Changing a minibinder against a Lactobacillus gallinarum DUF4767 protein

The starting design was a 75-residue minibinder that sat with one loop against the strands and loops of its target, a DUF4767 domain-containing protein from Lactobacillus gallinarum. All structures and outcomes here were computed, so every statement about binding is a prediction, not a measurement.

Target: MQKKNNRQSSDKNTKSGTEDTSKLSWNDSKEEKLSDFMSDFGDKMDQDYDEYTGDEQLKTRAGEEYPDIFKDGKMKLVDDSDKDADEGESIDIGWDPELKKKYDYQVVSIFNYNGDDAEQHITYLFCVHDNQPIVLVDQTTNENYIAVKETANKDVKTGFADIINVDDTDDD

Starting binder: MSLRELRKEVYEKFSEEEKEELKKEFIEAYKNQPFSFPKNSSEKELESIFNGGPVEDEEALEFIKEFYKKVLKKR

Predicted structure:
Amino acid sequence: MQKKNNRQSSDKNTKSGTEDTSKLSWNDSKEEKLSDFMSDFGDKMDQDYDEYTGDEQLKTRAGEEYPDIFKDGKMKLVDDSDKDADEGESIDIGWDPELKKKYDYQVVSIFNYNGDDAEQHITYLFCVHDNQPIVLVDQTTNENYIAVKETANKDVKTGFADIINVDDTDDD
Amino acid sequence: MSLRELRKEVYEKFSEEEKEELKKEFIEAYKNQPFSFPKNSSEKELESIFNGGPVEDEEALEFIKEFYKKVLKKR
Repeated sequence: MQKKNNRQSSDKNTKSGTEDTSKLSWNDSKEEKLSDFMSDFGDKMDQDYDEYTGDEQLKTRAGEEYPDIFKDGKMKLVDDSDKDADEGESIDIGWDPELKKKYDYQVVSIFNYNGDDAEQHITYLFCVHDNQPIVLVDQTTNENYIAVKETANKDVKTGFADIINVDDTDDD
Repeated sequence: MSLRELRKEVYEKFSEEEKEELKKEFIEAYKNQPFSFPKNSSEKELESIFNGGPVEDEEALEFIKEFYKKVLKKR
């Protein structure tokens, strides 16, 4: 005779006010706000960013083509504490602007600035990971893998977070 | 003035030998900055920045602009 399952809750309190994590969403309105933000950011930085619009691949100065490059499986996440670039971790990342959880890092928008000098670029990948906004930066020159890191730019980080966290209800 | 315009003026007004000297001065000055971006960028990275490699950090951008402005004013 099996005993009934008698589960007692742990004494560990679930956070009261654990945010009602509204499911993050992405849409044309948020994309337009991000495009405006990145245009203003680019003007401040003297960097004219190009946006991936869904038609043509976005080609970096290093010869990378977004979003096709995600299919190559060559992307590694590196942070400032890594002692060697080779110790970066391969990540499951891809184009998923509808946030359908196709990848661990769900890219919703891509912007690239190609510098005047050969091989120089900054590519911003606006992602959702673990239901949180994260901005990854690719500055890789012609290498065997693409090393990305979380942006150190506080304005870009908070700008994306503010945009994606907007409640997507009609306000009128 | 944009950084591109500042750099163009330096490249037009300085000889190759002078630009090499400016590069060395830039690298030394950049490494000595007290602001909180990585203090020990490699010499290759610093040469890339001097030659127009884009930076993500606004304080770094302002430092680079001020360096070029100062150099041009000495002429």

In that loop, binder Pro54 rested on target Tyr113, Gln120, His121 and Ile122, while binder Glu56 hydrogen-bonded to target Tyr124 and Thr151. From the binder's fourth helix, Leu61 covered target Met45, and Glu58 and Lys65 formed salt bridges with target Lys44 and Asp46, respectively. Each mutant was compared with the working design, meaning the best one so far.

Against the starting design, p.Leu61Lys lost on predicted affinity. Leucine had given target Met45 a hydrophobic partner, and with lysine the binder could not be placed reliably. A charged side chain probably suited that greasy spot poorly.

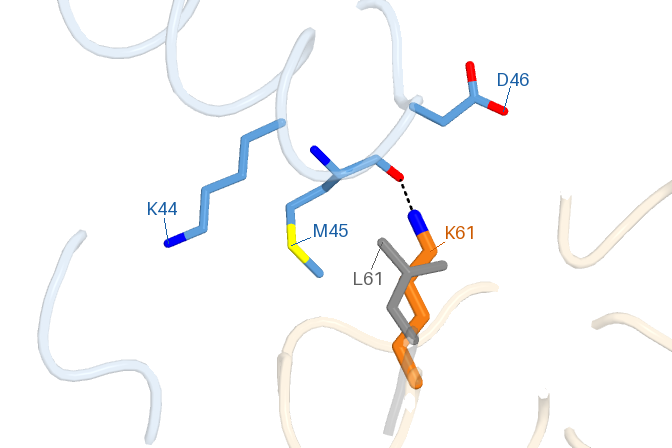
The p.Leu61Lys change by target Lys44, Met45 and Asp46, with the old side chain gray, the new one orange and target residues blue. These views use one predicted model apiece and draw its polar contacts as dashes; only those that persist from model to model count as bonds in the text.

The complex with p.Pro54Val + p.Glu58Ala was predicted to be about as tight as with the starting design, which stayed in place. Valine kept most of proline's packing, let go of target Gln120 and made a backbone hydrogen bond to target Gln139. Alanine gave up the salt bridge to target Lys44, but also removed a negative charge near target Asp155. Gains and losses may have cancelled.

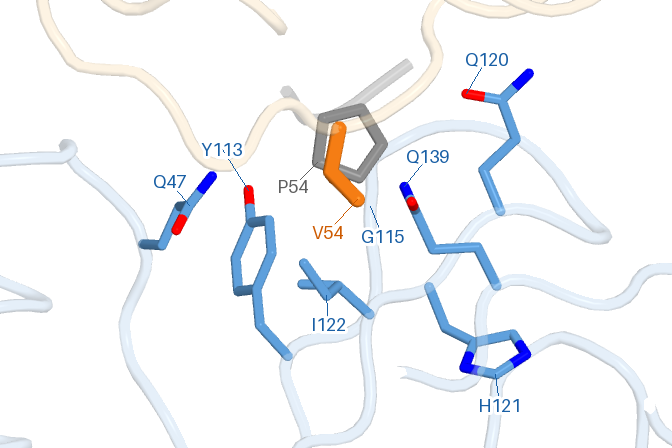
The p.Pro54Val change among target Tyr113, His121, Ile122 and Gln139.

The binder with p.Gly53Lys + p.Leu61Ile was expected to bind more avidly, and became the working design. Glycine had only grazed target Gln120, whereas the long lysine side chain lay against target Gln139. Isoleucine covered target Met45 as leucine had. The added contact was a plausible source of the gain, though this pair did not isolate it.

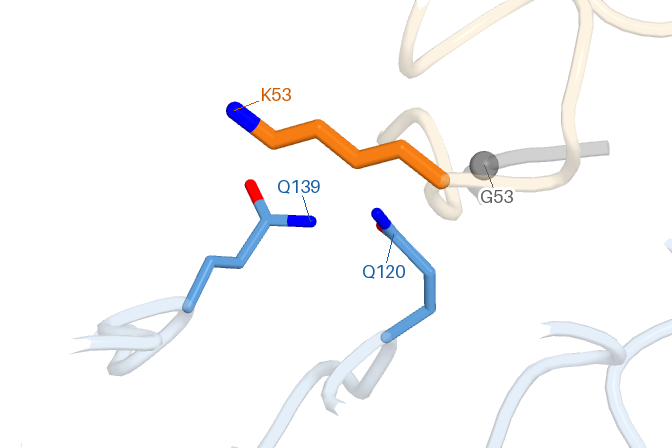
The p.Gly53Lys change near target Gln120 and Gln139.

For p.Lys53Arg + p.Pro54Val, the prediction was a loss of affinity. Arginine still lay against target Gln139. Valine traded target His121 for Gln47, and the salt bridge from binder Lys65 to target Asp46 disappeared. Valine had appeared in a tie earlier, so it could not simply be blamed here.

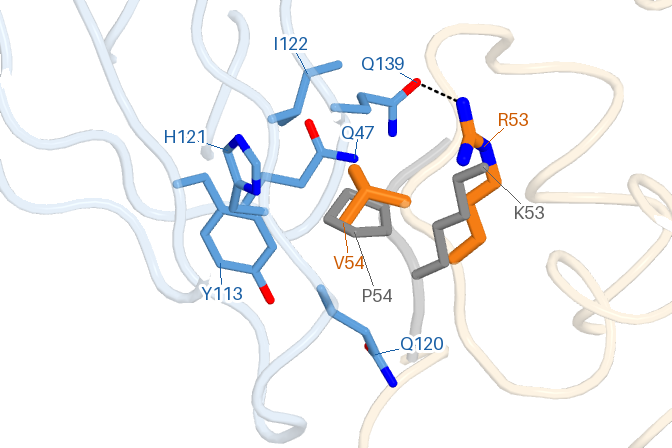
The p.Lys53Arg + p.Pro54Val changes near target Gln47, Tyr113, Ile122 and Gln139.

With p.Leu3Lys + p.Pro54Gln in place, the binder fell far below the working design in predicted affinity. Leu3 had made a backbone hydrogen bond to target Asp46, and Pro54 had nestled against target Tyr113, His121 and Ile122. The mutant had no dependable docking position. Polar, flexible glutamine may have suited that patch badly, but either change could have contributed.

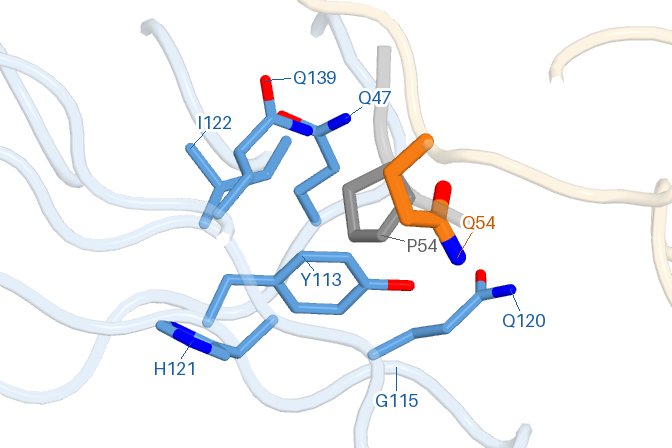
The p.Pro54Gln change among target Tyr113, His121 and Ile122.

Under p.Asn51Gly + p.Lys53Gly, modelled affinity dropped sharply. Position 51 lost its faint touch on target Asp117, position 53 left target Gln139 and only brushed Ala118 and Gln120, and the binder shifted. Besides removing packing, the glycines may have made this stretch too floppy.

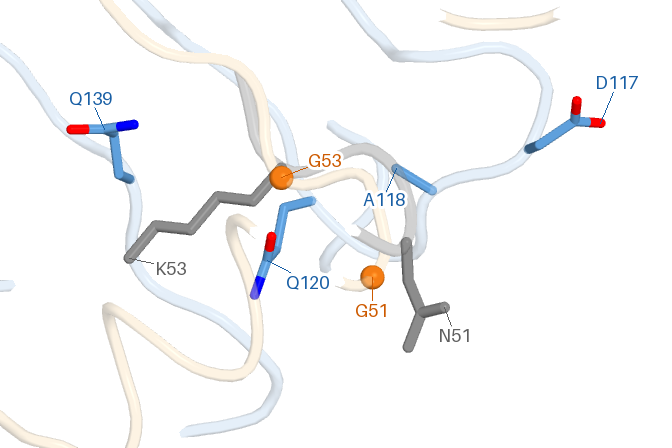
The p.Asn51Gly + p.Lys53Gly changes near target Asp117, Ala118, Gln120 and Gln139.

Against the working design, p.Gly52Val + p.Asp57Gly lost on computed affinity. Valine packed on target Asp117 and Gln120, where glycine had only skimmed the latter, and position 57 still hardly reached target Met45. However, binder Leu3 and Lys65 both released target Asp46, and binder Pro54 left target His121. Moving a glycine along the loop may have altered its shape.

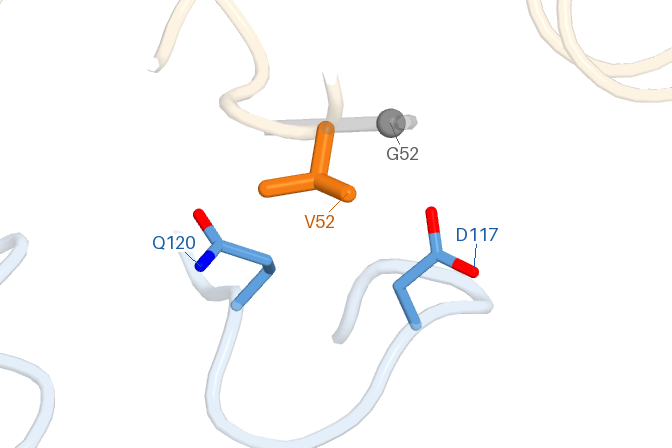
The p.Gly52Val change beside target Asp117 and Gln120.

The complex with p.Glu56Arg was predicted to be less tight. Glutamate had hydrogen-bonded to target Tyr124, Thr151 and the backbone of Ala152. Arginine gave these up, lying instead on target Ile122 and Val137 with a hydrogen bond to Gln139, and brought positive charge close to target Lys149. The site seemed to prefer an acidic hydrogen-bond acceptor.

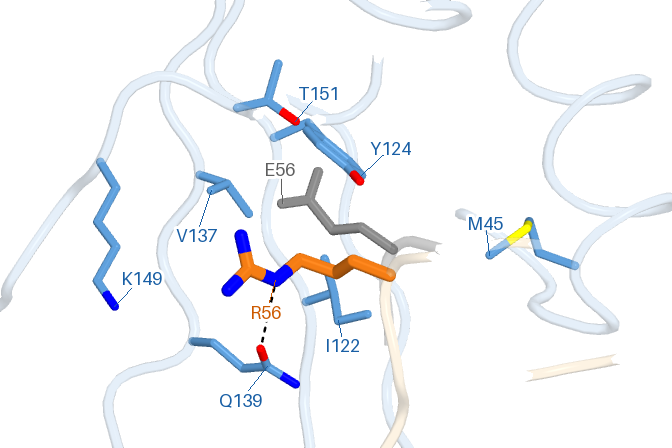
The p.Glu56Arg change among target Tyr124, Gln139, Lys149 and Thr151.

The binder with p.Tyr11His + p.Asp57Leu was expected to bind more avidly, and both changes were carried forward. Histidine made no lasting contact where tyrosine had grazed target Asp117. Leucine settled against target Ala152 and Asn153, whereas aspartate had only brushed Met45. This new packing may have outweighed the contacts lost with target Asp46 and between binder Glu58 and target Met45, although neither change was tested alone.

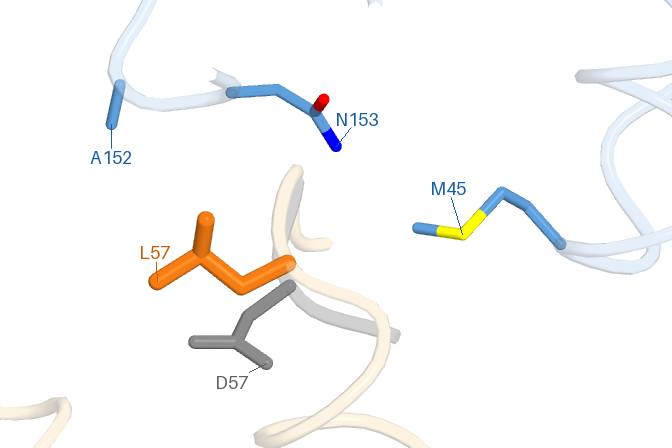
The p.Asp57Leu change near target Met45, Ala152 and Asn153.

For p.Arg4Phe + p.Glu56Ser, the prediction was a large loss of affinity. Phenylalanine could not replace the salt bridge from binder Arg4 to target Asp116, and serine was probably too short for glutamate's hydrogen bonds to target Tyr124 and Thr151. No convincing bound arrangement emerged.

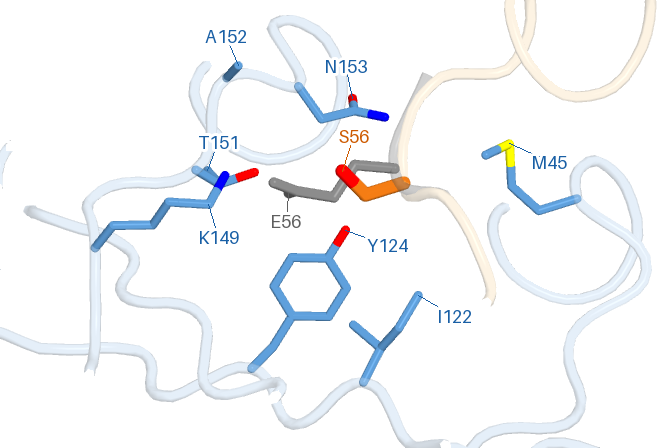
The p.Glu56Ser change near target Tyr124, Lys149, Thr151 and Ala152.

With p.Gly52Ile in place, the binder roughly matched the working design in predicted affinity, and the change was not kept. Isoleucine turned a glancing touch on target Gln120 into packing on Asp117 and Gln120. Binder Glu58 regained target Met45, while binder Glu56 lost its packing on target Ala152. Hydrophobic bulk against these polar residues apparently bought little.

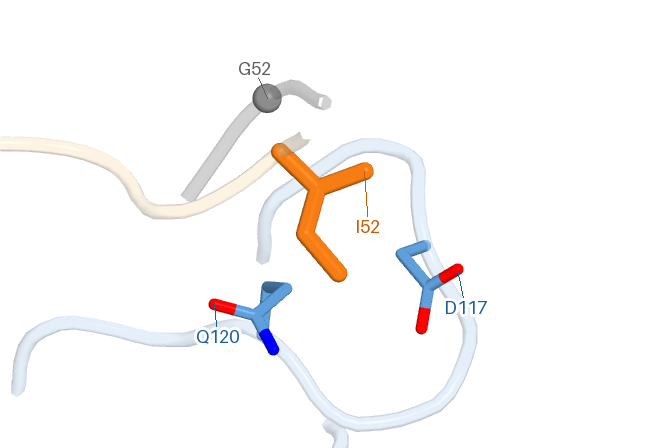
The p.Gly52Ile change beside target Asp117 and Gln120.

Under p.Pro54Phe + p.Glu58Lys, modelled affinity moved downward. Phenylalanine kept proline's partners and added target Gly115. Lysine replaced the salt bridge to target Lys44 with a hydrogen bond to its backbone. A salt bridge appeared between binder Lys44 and target Asp84, but binder Val55 and Leu57 lost their holds on target Gln47 and Ala152, respectively. Either the bulky ring or the reversed charge could have unsettled the loop.

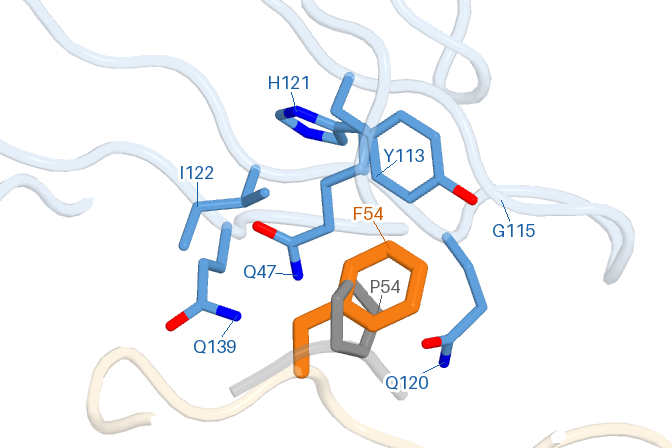
The p.Pro54Phe change among target Tyr113, Gly115, His121 and Ile122.

Against the working design, p.Pro54Ile + p.Leu57Arg lost on predicted affinity. Isoleucine kept proline's contacts except target Gln120, while arginine only skimmed target Ala152 and Asn153, where leucine had packed. New links from binder Ser42 to target Asp82 and binder Glu56 to target Lys149 apparently did not make up for the poorer fit.

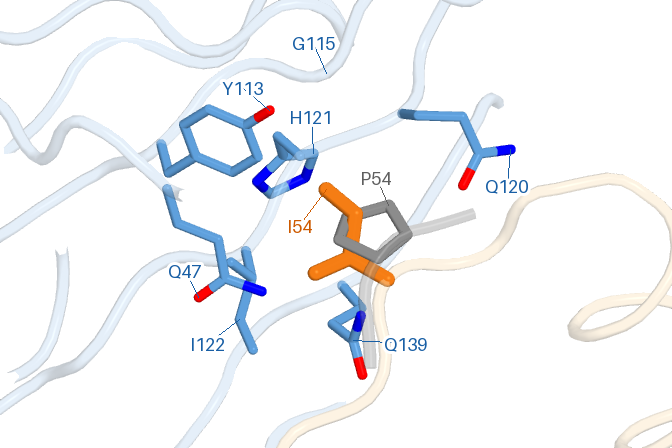
The p.Pro54Ile change among target Tyr113, Gln120, His121 and Ile122.

The complex with p.Lys53Asp + p.Leu57Tyr was predicted to be far less tight. Aspartate lost lysine's contact with target Gln139 and scarcely reached Gln120, while tyrosine kept target Ala152 but not Asn153. Both positions lost packing, and the new negative charge may also have been unwelcome near the target's acidic loops.

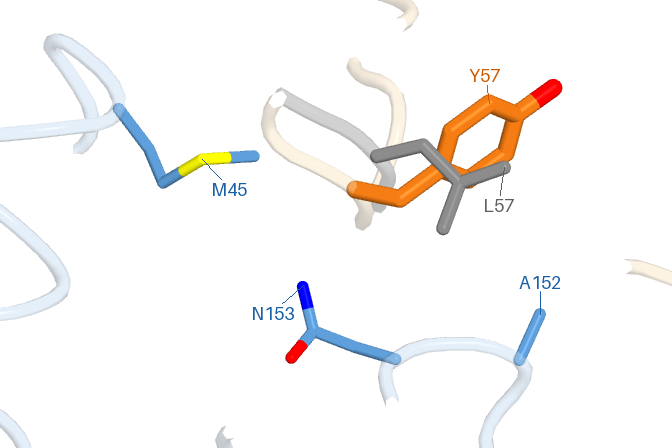
The p.Leu57Tyr change near target Met45, Ala152 and Asn153.

The binder with p.Ile61Leu was expected to bind more avidly, so this reversion joined the working design. Both side chains covered target Met45. Elsewhere, binder Leu3 recovered its backbone bond to target Asp46, and binder Arg7 and Lys39 formed salt bridges with target Asp117 and Asp80, respectively, although some packing on target Tyr124 and Ala152 went. Leucine suits helices better than beta-branched isoleucine and may have seated the binder better. The result also suggested that Lys53 had driven the earlier paired gain.

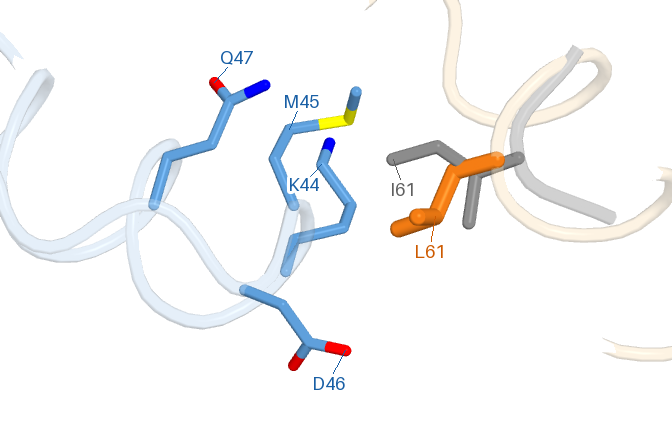
The p.Ile61Leu change by target Lys44, Met45, Asp46 and Gln47.

For p.Glu56Lys, the prediction was a large loss of affinity. Glutamate now had a salt bridge to target Lys149 as well as its hydrogen bonds, and with lysine the binder found no reliable placement. As with arginine, positive charge probably clashed with this site, though the contacts did not explain why lysine cost more.

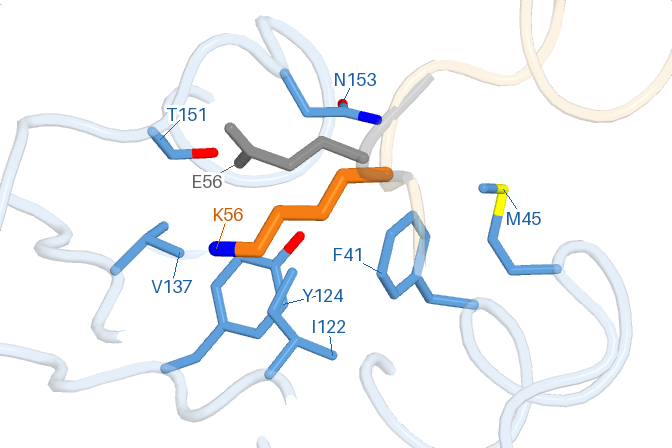
The p.Glu56Lys mutant laid onto the earlier design's pose, near target Tyr124, Val137, Thr151 and Asn153.

With p.Pro54Tyr in place, the binder underperformed the working design in predicted affinity. Tyrosine kept proline's partners, added packing on target Gly115 and Gln120, and hydrogen-bonded to the Gly115 backbone. Yet binder Leu3, Arg7 and Glu45 lost contacts with target Asp46, Asp117 and Asp82, respectively. The larger ring may have gained locally at the expense of the overall fit.

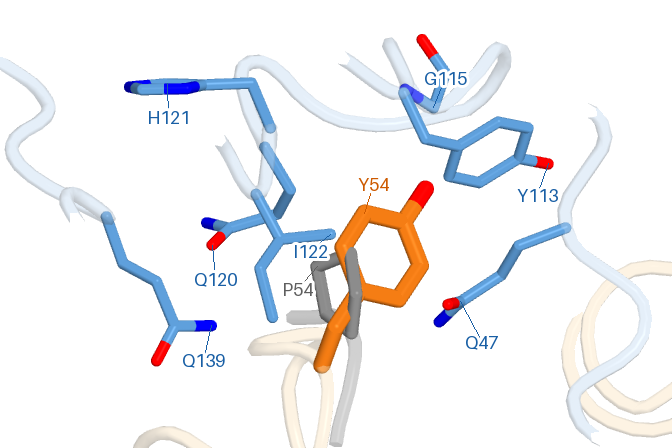
The p.Pro54Tyr change among target Tyr113, Gly115, Gln120 and His121.

Under p.Ser42Asn + p.Glu56Ser, modelled affinity fell steeply. Asparagine lost the hydrogen bonds that binder Ser42 had made to target Asp82, and the bridge from binder Lys39 to target Asp80 went too. Ser56 kept only the backbone bond to target Asn153. Losing glutamate's network probably mattered, though the pair did not separate the two effects.

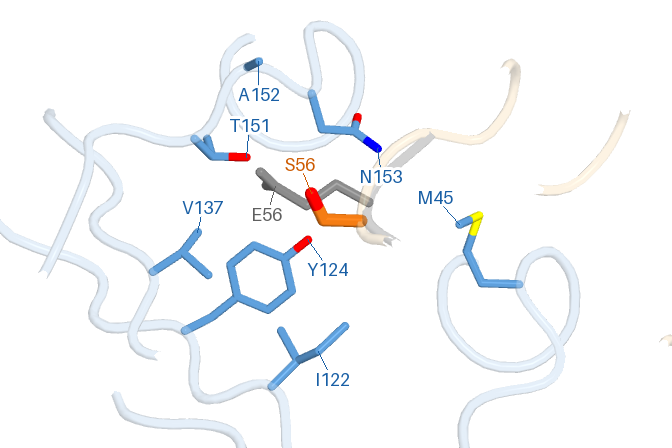
The p.Glu56Ser change near target Tyr124, Thr151, Ala152 and Asn153.

The best design overall was therefore p.Tyr11His + p.Gly53Lys + p.Asp57Leu, with position 61 back at leucine. It was predicted to bind far better than the start, through a confidently modelled interface.

Final binder: MSLRELRKEVHEKFSEEEKEELKKEFIEAYKNQPFSFPKNSSEKELESIFNGKPVELEEALEFIKEFYKKVLKKR

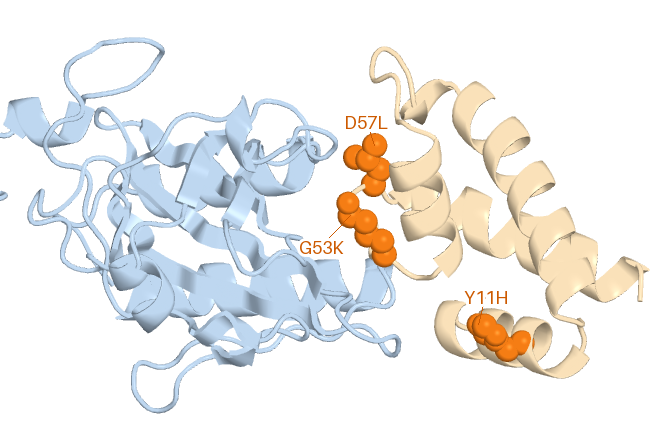
The whole final complex, with the target pale blue, the binder pale orange and side chains that differ from the start as orange spheres.

For this target, the predictions most clearly favored glutamate at binder position 56, within reach of target Tyr124, Lys149 and Thr151, and leucine at binder position 61, over target Met45. They also favored compact proline at 54 against target Tyr113, His121 and Ile122. Paired changes pointed to lysine at 53 along target Gln139 and leucine at 57 by target Asn153. Around this core, binder Arg4, Arg7, Lys39 and Lys65 met target aspartates and binder Ser42 hydrogen-bonded to target Asp82, though none was tested alone. The predictions argued against positive charge at 56 or 61 and, with less certainty, against serine at 56, aromatic bulk at 54 and a short or acidic residue at 53.